# Designing a Minibinder Against an Archaeal CutA Protein

The target is the divalent-cation tolerance protein CutA from Archaea, and the sequence shown may be one domain of it. CutA proteins are small, widely conserved and typically assemble as trimers. The binder is a 94-residue minibinder. Throughout this document, the structures and the effects on binding are computational predictions, not experimental measurements.

Target sequence: MMYLTYTPVKTTEEAKTLGRQLLEEKLAFCVNIIPNCSSIYLEKSKIKESDEAILIMKTNADFETLKKRISELHSYEIPAILKINVEDVNKEYLDWNSQP

Starting design: GPRADADDAASDGEEEDSGSGSGNSPVIRELRRKIRAANALQDALLREMEEIDSDPNKSEEQEERIELLQKETLAAVREFKAYRAELRYEEANQ

Co-folded model of the target and the binder:
Amino acid sequence: MMYLTYTPVKTTEEAKTLGRQLLEEKLAFCVNIIPNCSSIYLEKSKIKESDEAILIMKTNADFETLKKRISELHSYEIPAILKINVEDVNKEYLDWNSQP
Amino acid sequence: GPRADADDAASDGEEEDSGSGSGNSPVIRELRRKIRAANALQDALLREMEEIDSDPNKSEEQEERIELLQKETLAAVREFKAYRAELRYEEANQ
């Protein structure tokens, strides 16, 4: 069943490198990279801010396998890797993406 | 922290470490140098990849170069993460 992952990455170029690798390994069939994300978060009770890119992947791979591989390739010590379930998707898109 | 990158890891010891002394260890200084080198290599590889990607008429040789650069970039990231883990271990065992 198709789902999405959401993973911030330090830079747009690093996100492209990670996404290309996961496509080559067939752990994702499509990636989207959204540049210029301003991230504001708490770290040890202090507000921190950084610029990031967001890597979004469309995949039907085993999530534990994909999660482990993203963690291995990602430069962060503890990357955020969110699974977003897809409730529905148009059949034409599914058929197109299942072609060899 | 969770987002610690090469710049954070390489610079961590000197300003924060004025009271502990861990930033002056020969092992820690060498690990920080290795982290900086791995980061510099990653930056150079990504820059070359971006330059090739900007060419709309890439040759087959240029496309093969991009594949090699991707593998080398990921290897540099793997190396950086190993040094960062080692640095964290050394800082914790001072």

The site on the target combined two helical stretches with the loops beside them. One helix offered Glu13, Glu14, Lys16, Thr17, Leu18, Arg20 and Gln21, and the other offered Ser71, Glu72 and Leu73. Lys10 and Thr11 lay in one loop, and the run from His74 to Ile78 in another. The surface was therefore strongly charged, with acidic and basic side chains close together and only small nonpolar patches between them.

The binder met this surface with its N-terminal loop and its helices 2 and 3. The starting design was the first baseline, and each mutant was compared with the best design found up to that point.

## 1. D5Q, L46A, F80Y and R88F

This mutant carried four replacements: D5Q in the N-terminal loop, L46A in helix 2, and F80Y and R88F in helix 3. The modelled interaction got weaker, and the baseline stood. In the baseline, binder Asp5 formed a salt bridge with target Lys10, Leu46 rested against Glu13, and Arg88 formed a salt bridge with Glu77. Phe80 made only slight contact with Ser75. The mutant's pose was too uncertain to read new contacts from. Glutamine and phenylalanine carry no charge, so both salt bridges were probably lost.

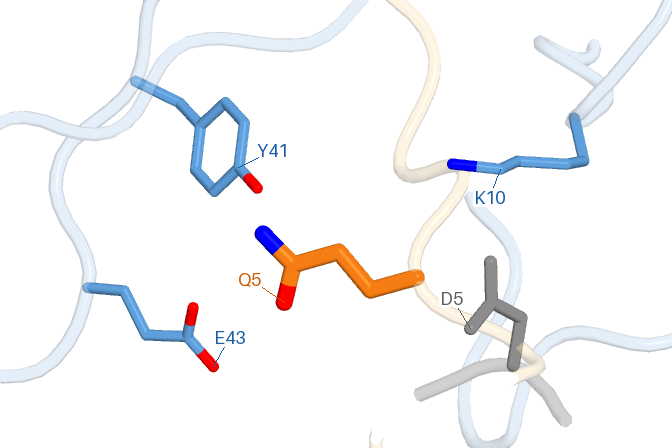
Close-up of D5Q laid onto the earlier design's pose, with the old side chain gray, the new one orange and target residues Lys10, Tyr41 and Glu43 blue. Dashes in these pictures mark polar contacts in a single prediction; the description keeps to bonds found in a majority of the models.

## 2. D5N and R84K

The next mutant joined D5N in the loop to R84K in helix 3. Together they were predicted to be harmful, and the baseline was kept. Binder Arg84 had hydrogen-bonded to the backbone of target Ser75 and lain against Glu77, while Asp5 had paired with Lys10. No dependable pose emerged for the mutant. Asparagine, like glutamine, is uncharged, which would plausibly cost the bridge to Lys10. The share owed to R84K could not be separated.

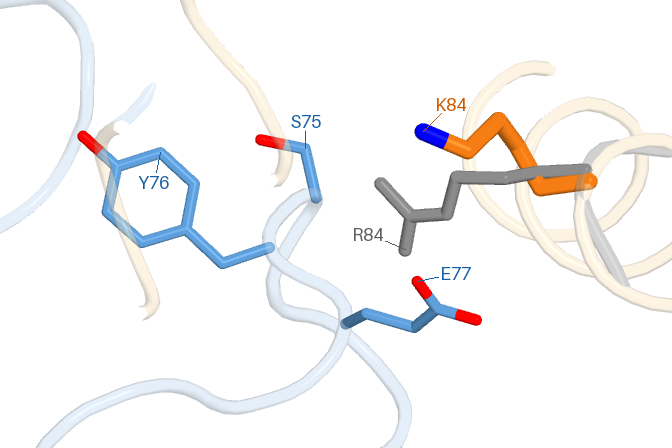
Close-up of R84K with target residues Ser75, Tyr76 and Glu77.

## 3. Q42L and K81R

Here Q42L in helix 2 accompanied K81R in helix 3. The modelled interaction became much weaker, leaving the baseline unchanged. Binder Gln42 had only grazed target Glu14, whereas Lys81 had hydrogen-bonded to the backbone of Ser71, Glu72 and His74. The mutant's placement could not be trusted. Arginine is also positive and able to hydrogen-bond, so lost charge does not explain the result, and the contacts offer no clear reason.

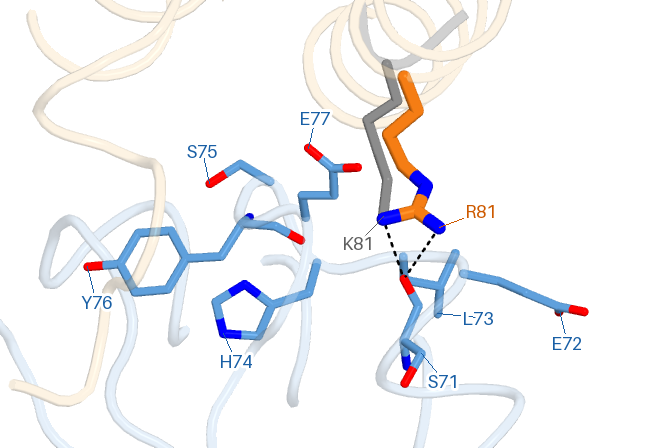
Close-up of K81R with target residues Ser71, Glu72, Leu73, His74, Ser75, Tyr76 and Glu77.

## 4. E50R and D53Y

Two helix 2 replacements, E50R and D53Y, made up this mutant. The modelled interaction got stronger, and the mutant became the new baseline. Binder Glu50 had sat close to target Glu13, negative beside negative; Arg50 formed a salt bridge with that residue instead. Exchanging repulsion for attraction probably helped. Asp53 gave up its salt bridge with Arg20, and Tyr53 lay against Lys16. Elsewhere, binder Glu63 gained a salt bridge and Gln70 a hydrogen bond, both with Arg20. The two replacements were not tested apart.

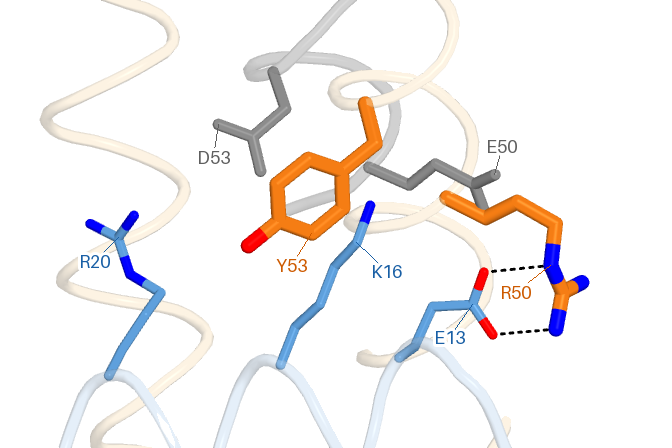
Close-up of D53Y and E50R with target residues Glu13, Lys16 and Arg20.

## 5. R3L, Q42N, L74D and F80S

Four positions changed at once: R3L in the loop, Q42N in helix 2, and L74D and F80S in helix 3. The combination was predicted to be very harmful, and the baseline remained. Binder Arg3 had touched target Tyr41 and Tyr76 and bridged to Glu52, and Leu74 had nestled against Thr17, Gln21 and Leu73. Gln42 and Phe80 had contributed little. The model gave no reliable pose. Aspartate would put a charge where leucine had made nonpolar contact, a likely penalty.

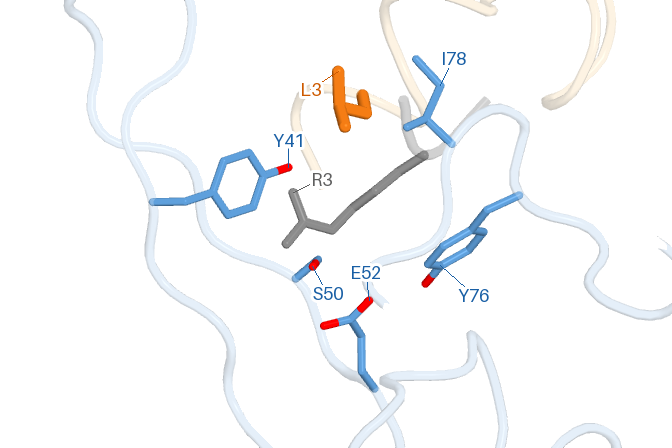
Close-up of R3L laid onto the earlier design's pose, with target residues Tyr41, Ser50, Glu52, Tyr76 and Ile78.

## 6. L74F and K81E

This mutant paired L74F with K81E, both in helix 3. Its modelled interaction was much weaker, so the baseline did not change. Binder Leu74 had contacted target Thr17, Gln21 and Leu73, and Lys81 had hydrogen-bonded to the backbone of Ser71 and His74. The new arrangement was unresolved. Glu81 would bring a negative charge near target Glu72, which may have hurt, although that cannot explain why K81R had also fared badly.

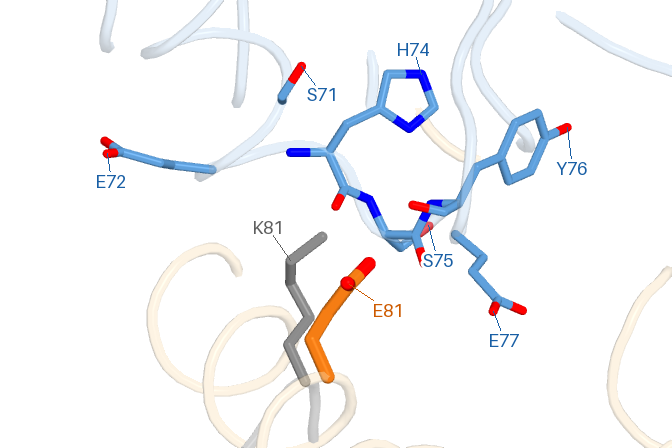
Close-up of K81E laid onto the earlier design's pose, with target residues Ser71, Glu72, His74, Ser75, Tyr76 and Glu77.

## 7. D5S and R50E

D5S in the loop was combined with R50E, which restored the original glutamate in helix 2. The pair was predicted to be harmful, and the baseline held. Binder Ser5 kept no lasting contact with the target, so the salt bridge to Lys10 was gone. Glu50 again placed like charge beside target Glu13, a probable source of strain. Binder Glu63 and Ile66 also lost their contacts with Arg20, though Arg84 gained a salt bridge with Glu77.

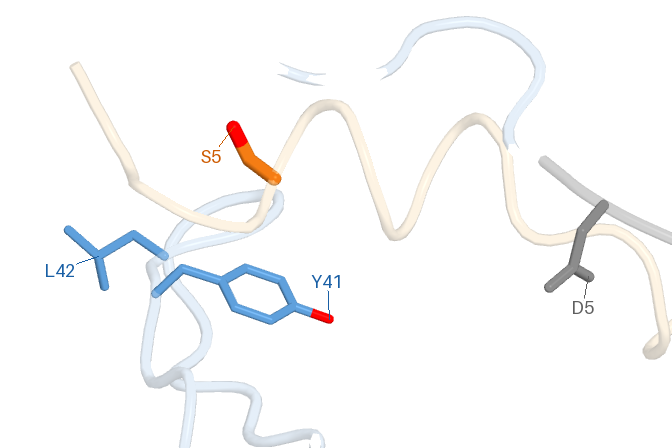
Close-up of D5S, the old binder laid onto the new pose, with target residues Tyr41 and Leu42.

## 8. Y53L, E63D, K81R and R84Q

Y53L in helix 2 was joined by E63D, K81R and R84Q in helix 3. The modelled interaction fell sharply, and the baseline was retained. Binder Tyr53 had lain against target Lys16, Glu63 had bridged to Arg20, Lys81 had bonded to the backbone of Ser71 and His74, and Arg84 had done so with Ser75 while touching Glu77. The mutant yielded no pose worth interpreting. Glutamine lacks arginine's charge, which may have weakened the approach to Glu77, but four changes together hide the main cause.

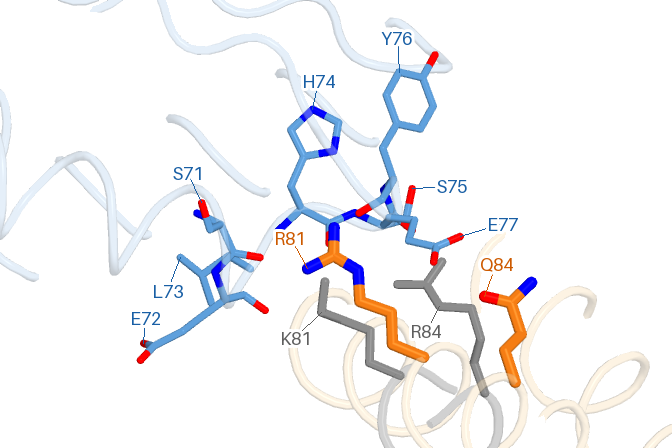
Close-up of K81R and R84Q laid onto the earlier design's pose, with target residues Ser71, Glu72, Leu73, His74, Ser75, Tyr76 and Glu77.

## 9. L45A, Q70E, T73F and E79S

This mutant held L45A in helix 2 and Q70E, T73F and E79S in helix 3. As a set they were predicted to be helpful, and the mutant became the baseline. Binder Glu70 formed a salt bridge with target Arg20, where Gln70 had made hydrogen bonds; the opposite charges probably suited each other. Phe73 reached Glu14 as well as Thr17, the only residue Thr73 had touched. Positions 45 and 79 had no steady target contact before or after. Tyr53 gained a hydrogen bond to Arg20, while Glu63 lost its bridge there. No single replacement can claim the gain.

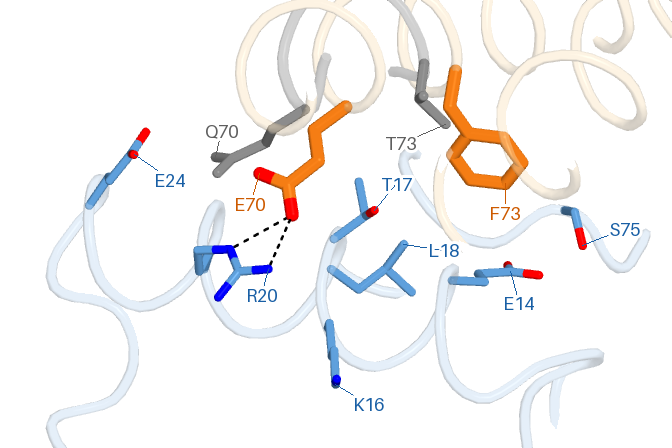
Close-up of Q70E and T73F with target residues Glu14, Lys16, Thr17, Leu18, Arg20, Glu24 and Ser75.

## 10. R3F and V77R

R3F in the loop came with V77R in helix 3. The modelled interaction got much weaker, and the baseline stayed in place. Binder Phe3 still lay against target Tyr76 and added Ala80. Arg77 even gained a salt bridge with Glu14 and a hydrogen bond to the backbone of Leu73, beyond Val77's contact with Ser75. Leu74, however, lost its contact with Leu73. The contacts do not explain so large a drop; a longer list of them did not mean a better prediction.

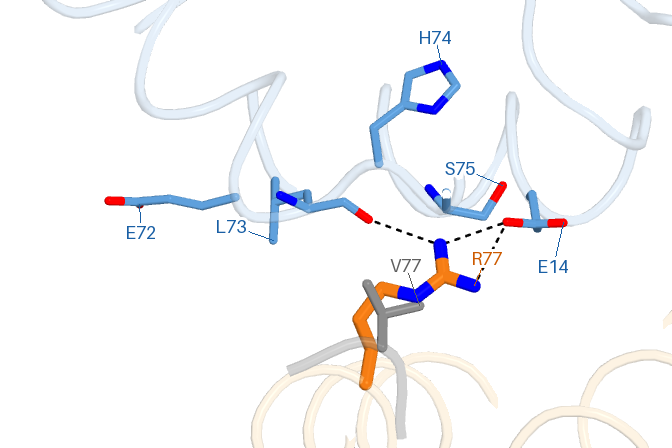
Close-up of V77R with target residues Glu14, Glu72, Leu73, His74 and Ser75.

## 11. R3Y, D43T, L46A and R84Q

R3Y in the loop, D43T and L46A in helix 2, and R84Q in helix 3 formed the next mutant. They were jointly predicted to be harmful, and the baseline persisted. Binder Asp43 had bridged to target Lys10 and Arg84 to Glu77; their uncharged successors held no steady contact, and that loss of charge pairing is a likely reason. Ala46 only brushed Glu13, where Leu46 had covered Glu13 and Glu14. Tyr3 left Tyr76 for a faint touch on Ala80.

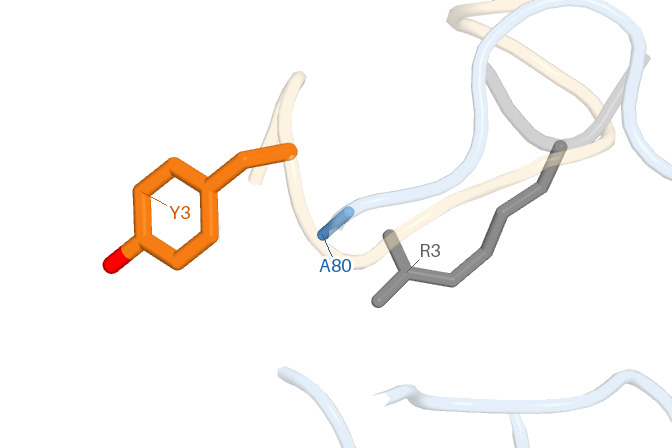
Close-up of R3Y, the old binder laid onto the new pose, with target residue Ala80.

## 12. L46V, Y53R, E70K and R84V

Helix 2 received L46V and Y53R, and helix 3 received E70K and R84V. The modelled interaction weakened greatly, and the baseline was not replaced. Binder Tyr53 had touched target Glu13 and Lys16 and hydrogen-bonded to Arg20, while Glu70 had bridged to Arg20. No firm pose was found. Lys70 would set positive charge against Arg20, probably unfavorably. Leu46 and Arg84 had also been in contact, so the blame cannot be divided.

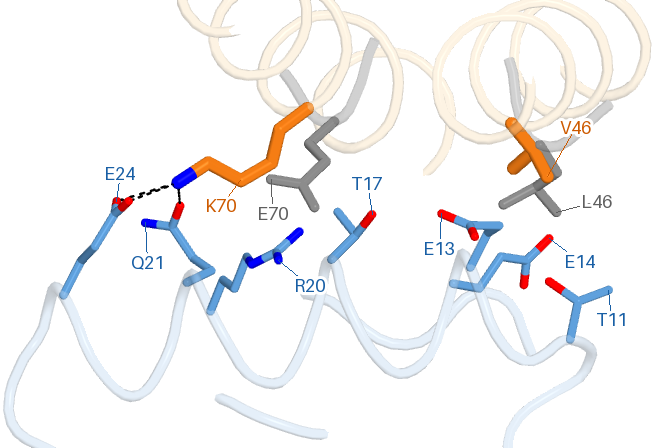
Close-up of E70K and L46V with target residues Thr11, Glu13, Glu14, Thr17, Arg20, Gln21 and Glu24.

## 13. P2D, D43H, F73S and K81V

The mutant combined P2D in the loop, D43H in helix 2, and F73S and K81V in helix 3. It was predicted to be severely harmful, so the baseline was unaltered. Binder Asp43 had bridged to target Lys10, Phe73 had covered Glu14 and Thr17, and Lys81 had bonded to the backbone of Ser71, His74 and Tyr76. Pro2 had made only light contact. The pose was indeterminate. Valine's side chain cannot hydrogen-bond, so Lys81's bonds were presumably lost.

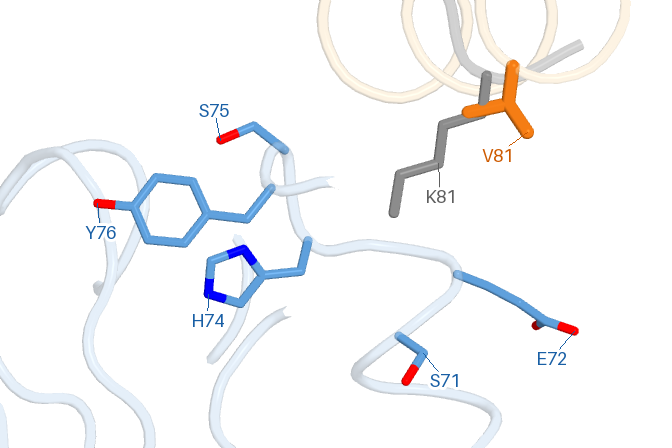
Close-up of K81V laid onto the earlier design's pose, with target residues Ser71, Glu72, His74, Ser75 and Tyr76.

## 14. P2S, L74F, V77L and K81L

P2S in the loop was tried with L74F, V77L and K81L in helix 3. The modelled interaction was far weaker, and the baseline endured. Binder Leu74 had filled a place beside target Thr17, Gln21 and Leu73, and Val77 had met Ser75. The model left the mutant's binding mode unclear. Phe74 and Leu77 are both larger than the residues they replaced and may have crowded the surface, but the loss of Lys81 is confounded with them.

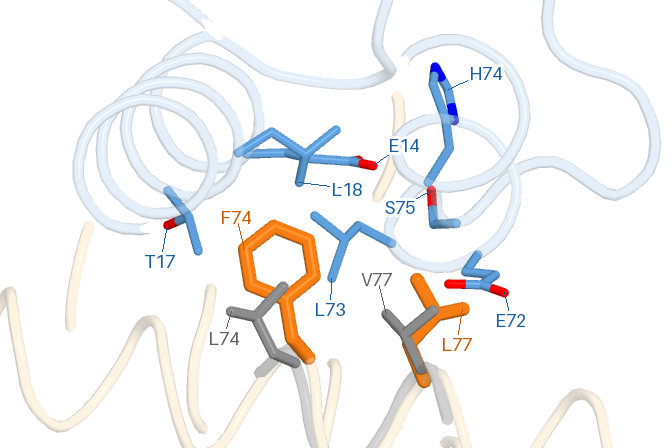
Close-up of L74F and V77L laid onto the earlier design's pose, with target residues Glu14, Thr17, Leu18, Glu72, Leu73, His74 and Ser75.

## 15. R3A, L46A, E70D and L74G

R3A in the loop, L46A in helix 2, and E70D and L74G in helix 3 were introduced together. The set was predicted to be highly harmful, and the baseline survived. The binder shifted on the target. Asp70 kept the salt bridge with target Arg20, and Ala46 still touched Glu13 but no longer Glu14. Gly74 held no steady contact, whereas Leu74 had met Thr17, Gln21 and Leu73. Glycine has no side chain to fill that space, a plausible contributor.

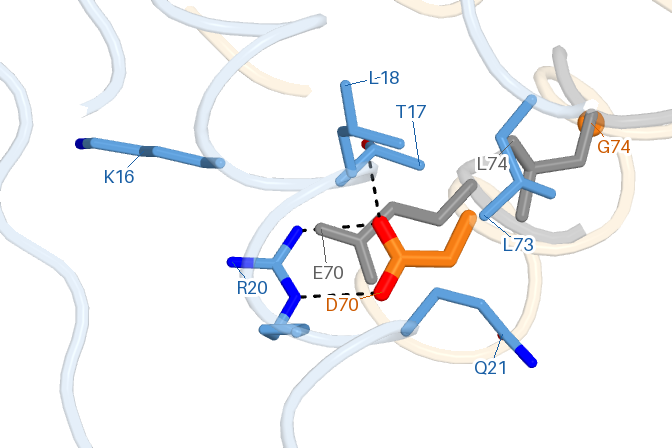
Close-up of E70D and L74G with target residues Lys16, Thr17, Leu18, Arg20, Gln21 and Leu73.

## 16. R3G and K71R

This mutant paired R3G in the loop with K71R in helix 3. The two were predicted to be harmless: the modelled interaction was about the same, and the baseline was not replaced. Binder Arg3 had lain against target Tyr76, while Gly3 made only faint contact with Pro8, Glu52 and Tyr76. Position 71 had no steady target contact with either residue. Arg3's contact was probably worth little.

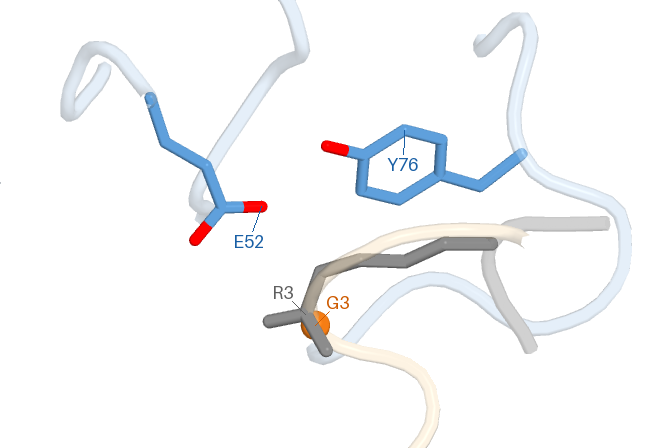
Close-up of R3G, the old binder laid onto the new pose, with target residues Glu52 and Tyr76.

## The best design

The overall best was the mutant from section 9, which carried E50R, D53Y, L45A, Q70E, T73F and E79S. Its predicted binding was far better than that of the starting design, and its modelled interface was confident.

Final design: GPRADADDAASDGEEEDSGSGSGNSPVIRELRRKIRAANALQDAALREMREIYSDPNKSEEQEERIELLEKEFLAAVRSFKAYRAELRYEEANQ

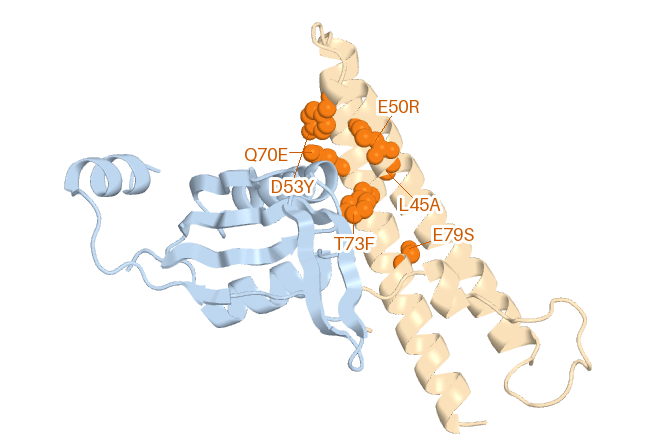
The whole final complex, with the target pale blue, the binder pale orange and the side chains that differ from the start shown as orange spheres.

## What this target wants from a binder

The predictions favor a binder whose helices 2 and 3 match the target's charges. Near target Glu13, they favor arginine at binder position 50 over glutamate, though each test included another replacement. Tyrosine at 53 did well beside Lys16 and Arg20, and mutants with leucine or arginine there were predicted to do poorly. Opposite Arg20, glutamate at 70 is favored; lysine would oppose the charge, and aspartate kept the bridge but appeared in a failing group.

Between these charges, the predictions favor nonpolar side chains of the right size: leucine at 46 and 74, phenylalanine at 73 and valine at 77. Every mutant that changed Leu74, whether to aspartate, phenylalanine or glycine, was predicted to fare much worse.

At the edge, they favor keeping Lys81, which reaches the target's backbone around Ser71 to Tyr76. Arginine, glutamate, valine and leucine all appeared there in much weaker mutants, so positive charge alone seems insufficient. Arg84, facing Glu77, and Asp43, facing Lys10, also look worth keeping. Position 3 seems freer, since glycine there was tolerated.

What to avoid is like charge against Glu13 or Arg20, and polar or poorly sized residues at 74. Most replacements were tested in groups, so these remain leanings rather than proven rules.